# Recognition of a KTSC domain-containing protein by a helical minibinder

Target, the KTSC domain-containing protein of Idiomarina ramblicola: MFKRIQEQTHQLGDTQITVSYDRLTSRFVITSGSEVSYSKLLFFIPFTTSKVSISQTIYSVKILSLIIWRAKLLHNGLTVIPELLEKRRSKSIGSLVYSTLMGVLRVFS

Starting binder, 74 residues: QNHNSSSSRQIKVLFALIFLGIFKSFVEKVISQARRKAEEEDDDDVVELVDKIRETLQFNFYFFIFMIIKLASQ

Predicted complex (target, then binder):
Amino acid sequence: MFKRIQEQTHQLGDTQITVSYDRLTSRFVITSGSEVSYSKLLFFIPFTTSKVSISQTIYSVKILSLIIWRAKLLHNGLTVIPELLEKRRSKSIGSLVYSTLMGVLRVFS
Amino acid sequence: QNHNSSSSRQIKVLFALIFLGIFKSFVEKVISQARRKAEEEDDDDVVELVDKIRETLQFNFYFFIFMIIKLASQ
């Protein structure tokens, strides 16, 4: 079944965070416990960097929302979580590769 | 007056190529915006990734153009 909300849980020190992306609205959310730590609409925003406070520690989130997806979390310039939505990234890469291969096959068949 | 299907097909191909050109221009603007922001933040990894995305999309646009012209010549 087609899934509207893509989400993944990460362990950040002693804190568990849940990252979600709504494919219909383009809303990206980071939740710590029951509290929303970060929320942004990525509509027409292909690359953005924002600061986010999680458990009184300031992190940076970098989001590439193009045909290829990448979202990572940084602390003091160092990557602490290399990809926040692993399935979304792998699906975006797979889709682009598949589109290119099908294009080649159609041109040369 | 002879309204052959060859003229109608050529008009459809022309509109398809114009639409594809407009769409490609829009996609290039979005990619350029992302690249500029990554350059401003001195994020070489993102710049490299965006450049690879641009190259791959250019191949895809090239294949679509070629396929449209090939079908129009049938």

The site comprised target strands bearing Phe47, Thr49, Lys62 and Leu64, loops bearing Phe44, Pro46, Ile67 and Ile68, and a helical stretch from Leu96 to Val107. The binder's first helix lay against the region around target Pro46 and Phe47, and its second ran from there to the target helix.

All structures and binding effects described here were inferred by computation, not observed. Each variant was made from, and compared with, the best design so far, called the reference. Changed residues are always the binder's.

## 1. p.Glu41Ile and p.Met67Val

Glu41, in the first helix, hydrogen-bonded to target Thr49, while Met67, in the second, packed on target Arg106. As a result of these changes, predicted affinity fell sharply. No reliable pose emerged. Isoleucine cannot make the side-chain hydrogen bond, and both new residues are β-branched and less suited to helices, but neither could be blamed alone.

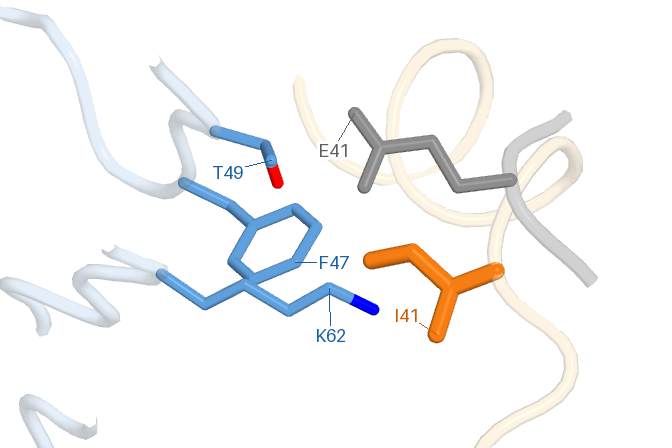
The p.Glu41Ile change, overlaid on the earlier pose near target Phe47, Thr49 and Lys62, with the old side chain gray, the new one orange and target residues blue. Only one of the repeated predictions is pictured each time, with dashes for its possible hydrogen bonds; the description keeps to bonds found in a majority of the models.

## 2. p.Lys37His and p.Val46Asn

Lys37 and Val46, from different helices, both packed on target Phe47. The computed result: binding deteriorated greatly against the reference. The binder could not be placed with confidence. Losing aliphatic surface around the aromatic ring may have been responsible.

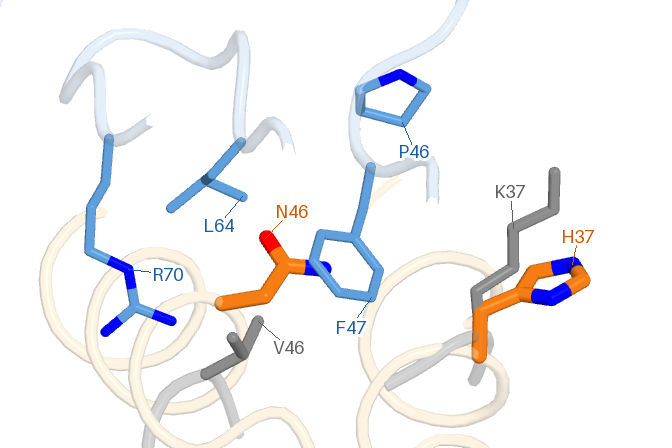
The p.Lys37His and p.Val46Asn changes, overlaid on the earlier pose near target Pro46, Phe47, Leu64 and Arg70.

## 3. p.Val30Gln

Val30, in the first helix, rested on target Pro46. Following the change, modelled affinity increased greatly, and this variant became the reference. Gln30 still lay on the proline. Farther away, binder Asp45 gained salt bridges to target Arg70 and Lys72, and binder Asn60 packed on target Ser99. Glutamine is more flexible and more helix-favoring than valine, and may have let the whole binder settle differently.

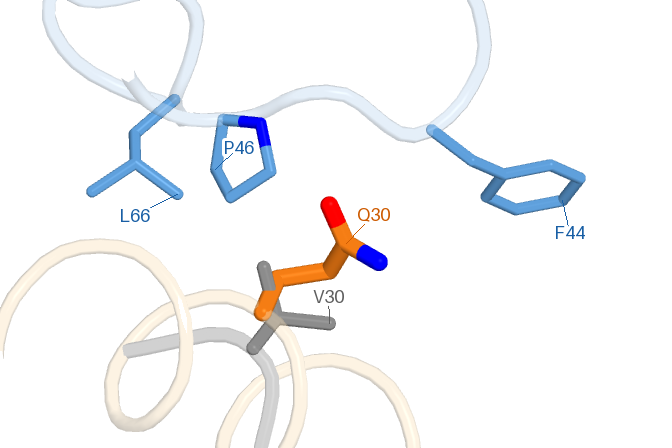
The p.Val30Gln change beside target Phe44, Pro46 and Leu66.

## 4. p.Val46Ala and p.Phe59Glu

Both positions lay in the second helix, where Val46 packed on target Phe47 and Phe59 had no stable contact. After the changes, the binder showed a large predicted loss in affinity. Ala46 still reached Phe47 and Glu59 found no steady partner, but binder Asp45 lost its bridge to target Lys72. Thinner packing or the added charge could each have contributed.

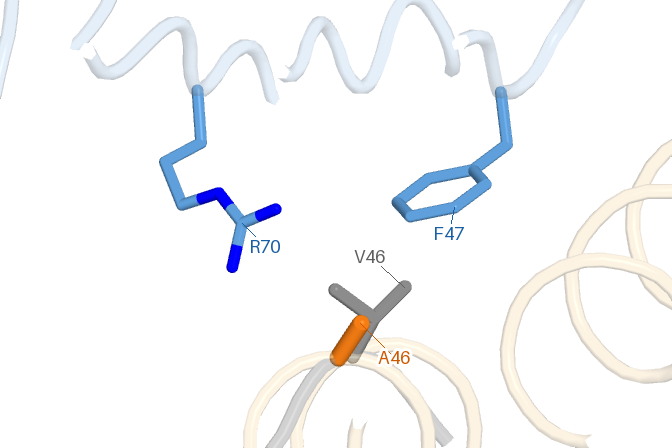
The p.Val46Ala change beside target Phe47 and Arg70.

## 5. p.Gln30Val and p.Ile31Leu

Gln30 lay on target Pro46, and neighboring Ile31 grazed target Leu66. According to the prediction, the pair severely impaired binding. No dependable pose was found. The return to valine plausibly undid the gain of variant 3, although Leu31 was not tested separately.

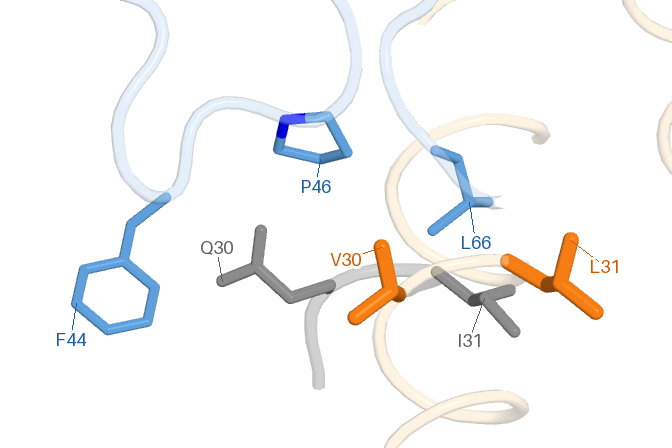
The p.Gln30Val and p.Ile31Leu changes beside target Phe44, Pro46 and Leu66.

## 6. p.Phe63Leu and p.Met67Ser

In the second helix, Phe63 covered target Gly103, Val104 and Val107, and Met67 packed on target Arg106. This variant was expected to bind more strongly and became the reference, with Gln30 retained. Leu63 covered the same patch, whereas Ser67 only brushed target Arg106 and Val107. Packing of binder Gln30 on target Pro46, and of binder Asn60 on target Ser99, faded. Smaller side chains may have fitted the target helix better, but the credit could not be divided.

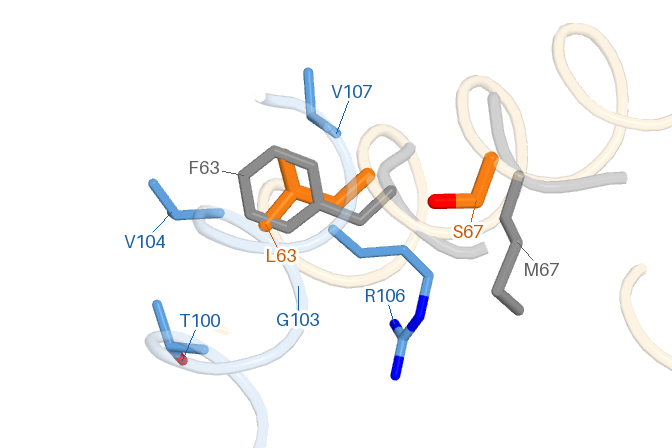
The p.Phe63Leu and p.Met67Ser changes beside target Gly103, Val104, Arg106 and Val107.

## 7. p.Asn60His

Asn60, in the second helix, hydrogen-bonded to target Ser99 and Thr100, including the latter's backbone, and packed on Thr100. As a result of the change, computed affinity decreased. His60 packed on both residues but kept only the backbone hydrogen bond. The compact amide apparently matched these hydroxyl-bearing residues better than a ring did.

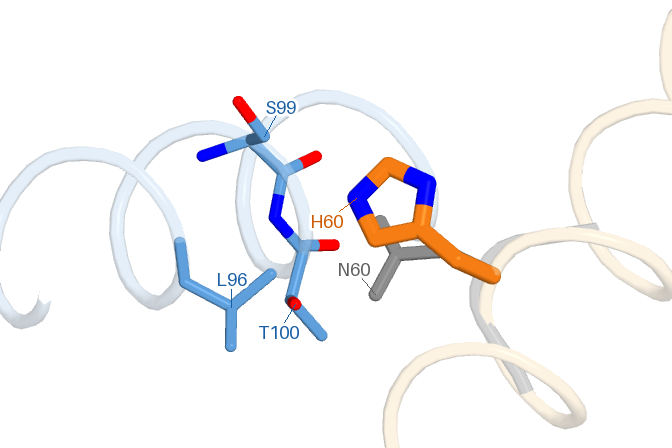
The p.Asn60His change beside target Leu96, Ser99 and Thr100.

## 8. p.Lys70Ser

Binder Lys70, near the end of the second helix, hydrogen-bonded to the backbone of target Val107. The prediction: binding held steady, and the reference stood. Ser70 made no lasting contact, suggesting that this peripheral bond, probably in competition with water, contributed little.

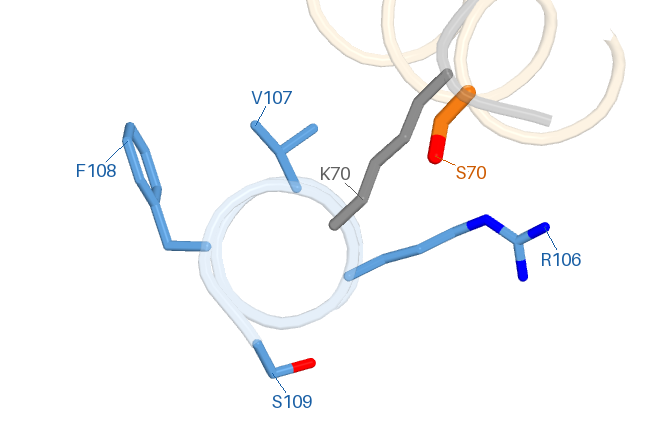
The p.Lys70Ser change beside target Arg106, Val107, Phe108 and Ser109.

## 9. p.Ala34Val

Ala34, in the first helix, sat against target Pro46. Predicted affinity following the substitution decreased. Val34 touched target Phe47 as well, and the binder gained contacts from Gln30, Glu41 and Leu49 to target Leu66, Lys62 and Ile68, respectively. However, binder Ala38 left Phe47, and binder Asn60 lost its bond to target Ser99. The extra bulk may have shifted a closely fitted helix.

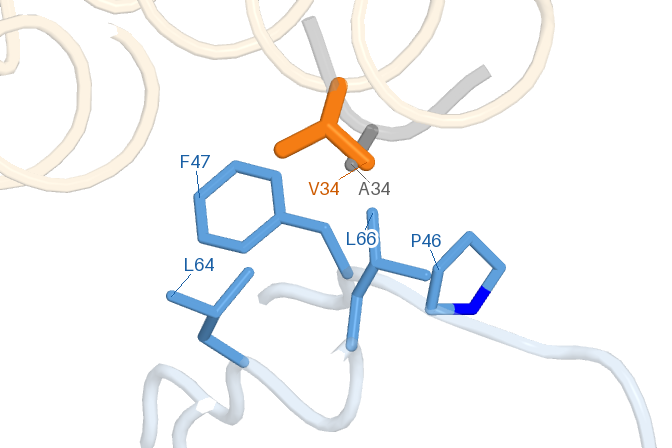
The p.Ala34Val change beside target Pro46, Phe47, Leu64 and Leu66.

## 10. p.Ala38Leu

Ala38, one turn farther along, packed on target Phe47. After the change, the binder showed a large loss in modelled affinity. Its placement became uncertain, most likely because a space suited to a methyl group could not accommodate leucine.

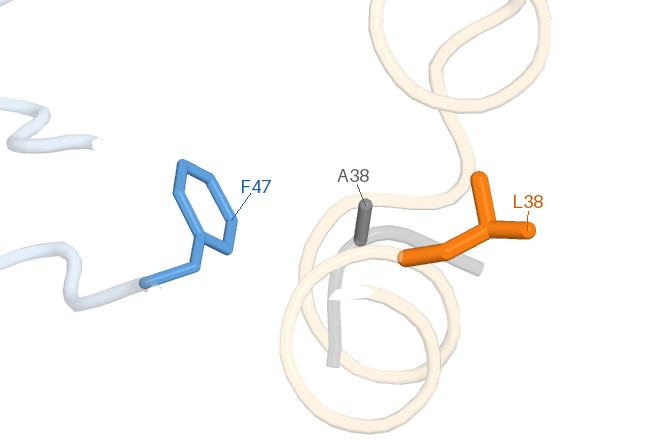
The p.Ala38Leu change, overlaid on the earlier pose near target Phe47.

## 11. p.Val27Tyr and p.Asp45Glu

Val27, in the first helix, had no regular partner; Asp45, early in the second, formed salt bridges with target Arg70 and Lys72. The pair made little difference to predicted binding and was not retained. Tyr27 stayed clear of the target, Glu45 kept the bridges, and binder Lys70 gained a hydrogen bond to the backbone of target Arg106. The flexible basic partners seemed to accept either acid.

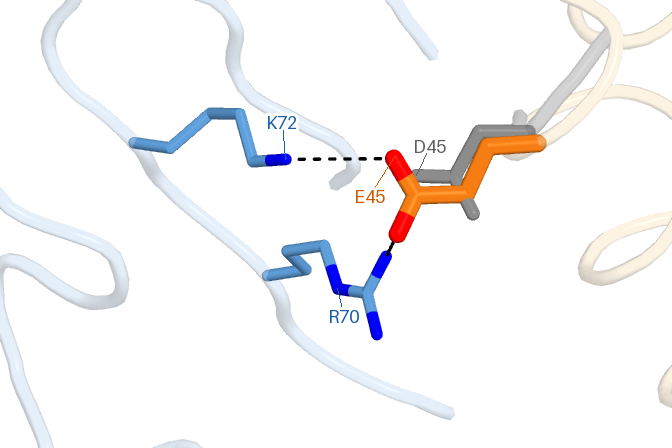
The p.Asp45Glu change beside target Arg70 and Lys72.

## 12. p.Leu49Glu and p.Asn60His

Leu49, in the second helix, packed on target Leu64 and Arg70, while Asn60 bonded to target Ser99 and Thr100. This variant was expected to bind more weakly than the reference. Glu49 stayed on Leu64 and formed salt bridges with target Arg70 and Arg89. His60 bonded to Thr100 but only packed on Ser99. Binder Asp43 also paired with target Lys72, and binder Gln30 regained target Pro46. Histidine alone had been unfavorable, and the new ion pairs evidently did not compensate.

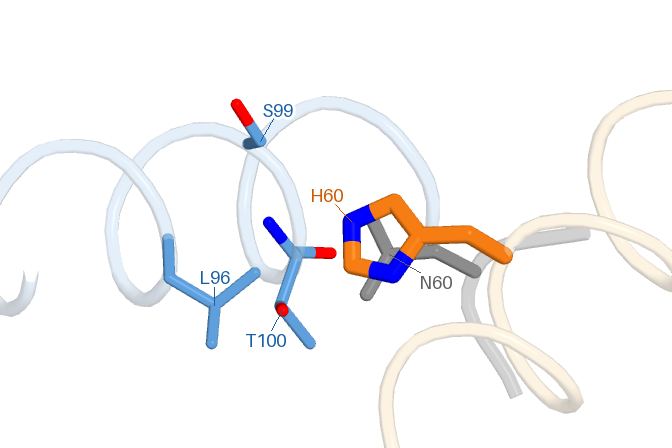
The p.Asn60His change beside target Leu96, Ser99 and Thr100.

## 13. p.Leu49Tyr

Leu49, lying on target Leu64 and Arg70, was here changed alone. As a result, computed affinity declined. Tyr49 kept those partners, packed on target Ile68, and hydrogen-bonded to its backbone and to target Arg89; binder Ile53 also reached target Ile67. These richer contacts did not explain the loss, though accommodating a large, partly polar ring may have carried a cost.

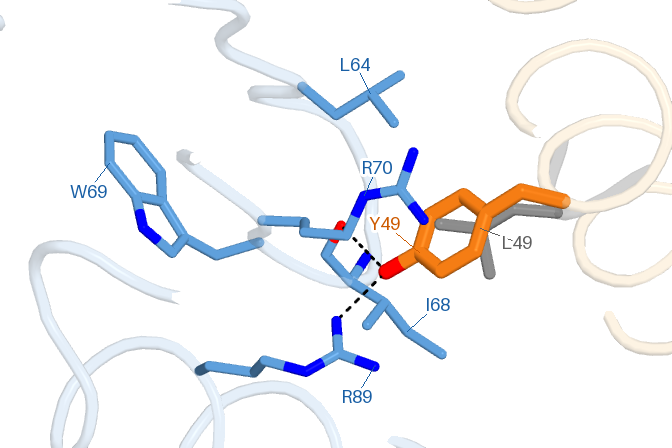
The p.Leu49Tyr change beside target Leu64, Ile68, Arg70 and Arg89.

## 14. p.Val46Thr and p.Asn60His

Val46 packed on target Phe47, and Asn60 bonded to target Ser99 and Thr100. The modelled result: binding held about level, leaving the reference in place. Thr46 kept the packing and hydrogen-bonded to target Arg70, while His60 behaved as in variant 12. Binder Glu41 gained a bridge to target Lys62, and binder Asp45 lost its bridge to Arg70. Threonine, which shares valine's shape, may have offset the histidine's cost, but it was not tested alone.

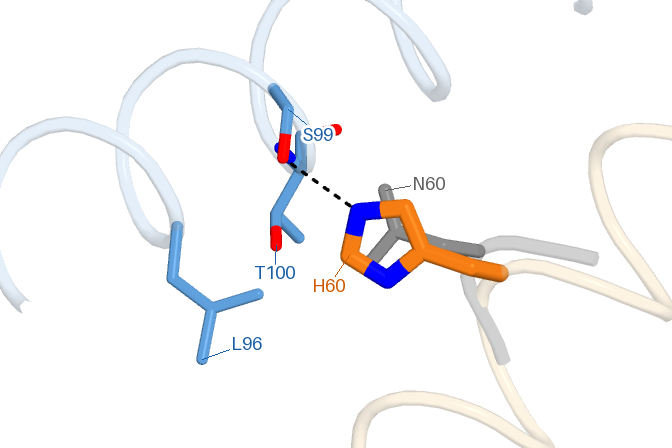
The p.Asn60His change beside target Leu96, Ser99 and Thr100.

## 15. p.Gln30His and p.Ile31Val

Gln30 now only skimmed target Phe44, Pro46 and Leu66, and Ile31 skimmed Leu66. Following the changes, predicted affinity decreased. His30 packed on Phe44 and Pro46, and Val31 on Leu66, but binder Asn60 lost its bond to target Ser99. Closer packing on these loops may have disturbed the fit elsewhere.

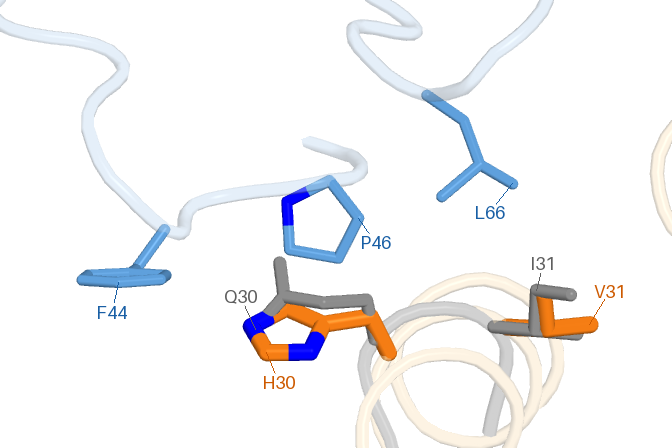
The p.Gln30His and p.Ile31Val changes beside target Phe44, Pro46 and Leu66.

## 16. p.Asn60Tyr and p.Leu63Phe

Asn60 bonded to target Ser99 and Thr100, and Leu63 covered target Gly103, Val104 and Val107. After both were replaced, the binder showed a steep drop in computed affinity. Tyr60 packed on target Leu96 and Thr100 and bonded to the latter, but lost Ser99; Phe63 missed Gly103. Binder Gln30 regained target Pro46, while binder Asp45 lost its salt bridges. Together, the rings may have pushed the helices apart.

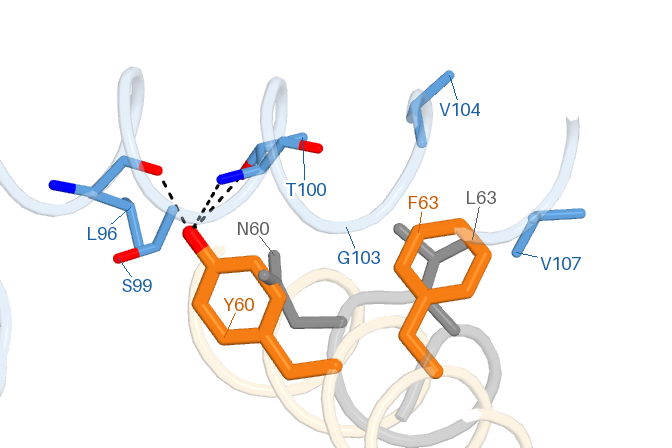
The p.Asn60Tyr and p.Leu63Phe changes beside target Leu96, Ser99, Thr100, Gly103, Val104 and Val107.

## 17. p.Asp45Glu and p.Phe64Gln

Asp45 paired with target Arg70 and Lys72, while binder Phe64, in the second helix, grazed target Ser99 and Arg106. The changes made no appreciable difference to expected binding and were not kept. Glu45 preserved the bridges, and Gln64 had no steady contact. Binder Gln30 regained target Pro46, while binder Leu49 left Arg70 and binder Asn60 lost its bond to Ser99. That bond alone was therefore probably not decisive.

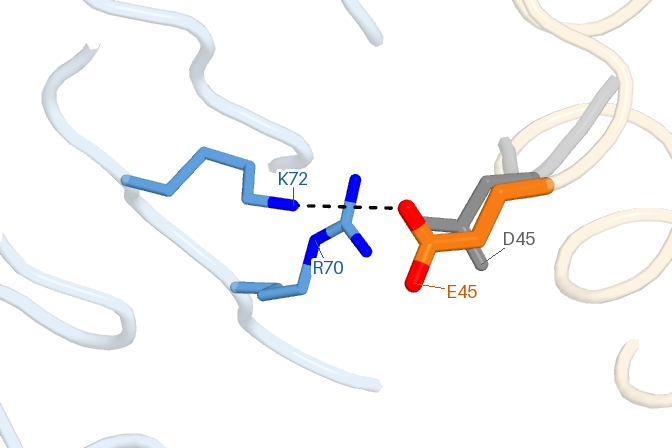
The p.Asp45Glu change beside target Arg70 and Lys72.

## 18. p.Val27Tyr

Val27 had no persistent contact with the target. The variant was predicted to bind on par with the reference, which stood. Tyr27 likewise found no partner, consistent with a position outside the interface.

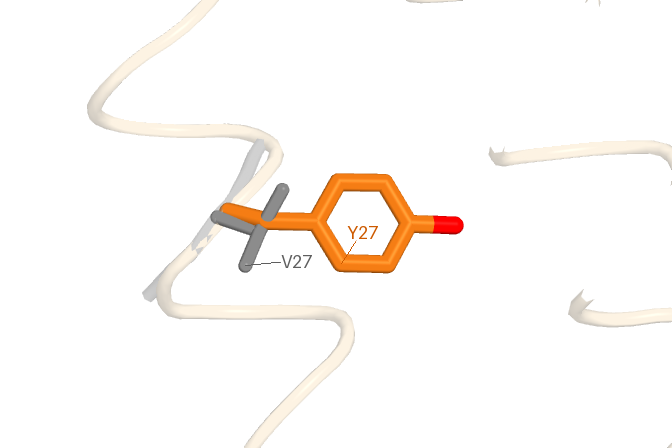
The p.Val27Tyr change, with no target residue near enough to be drawn.

## The resulting design

Variant 6, carrying p.Val30Gln, p.Phe63Leu and p.Met67Ser, was the best overall. It was predicted to bind far better than the starting design, through a confidently modelled interface.

Final sequence: QNHNSSSSRQIKVLFALIFLGIFKSFVEKQISQARRKAEEEDDDDVVELVDKIRETLQFNFYLFIFSIIKLASQ

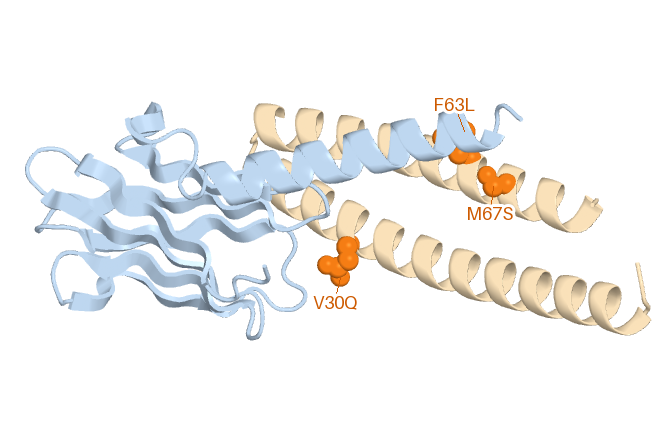
The final complex, with the target pale blue, the binder pale orange and side chains differing from the start shown as orange spheres.

## What the predictions favored

Around target Pro46 and Phe47, the predictions favored a close, compact fit: alanine at binder positions 34 and 38, the aliphatic stem of Lys37, and valine or possibly threonine at 46. Glutamine at 30 gave the largest gain, perhaps indirectly. Nearby, an acid of either length at 45 suited target Arg70 and Lys72, and leucine at 49 suited target Leu64. Binder Glu41 and Asp43 retained polar links to target Thr49 and Lys62, though neither was tested alone.

Against the target helix, the preferred arrangement was asparagine at binder position 60, facing Ser99 and Thr100, and leucine at 63, over Gly103, Val104 and Val107, accompanied by serine at 67. Binder Phe59 and Phe66 also packed on this helix in the final model, while positions 27, 64 and 70 appeared tolerant.

The changes to avoid were added bulk at 34 or 38, valine at 30, and rings at 49 or 60. Extra contacts often accompanied weaker predicted binding, suggesting that this surface rewarded side chains of the appropriate size more than those with greater reach.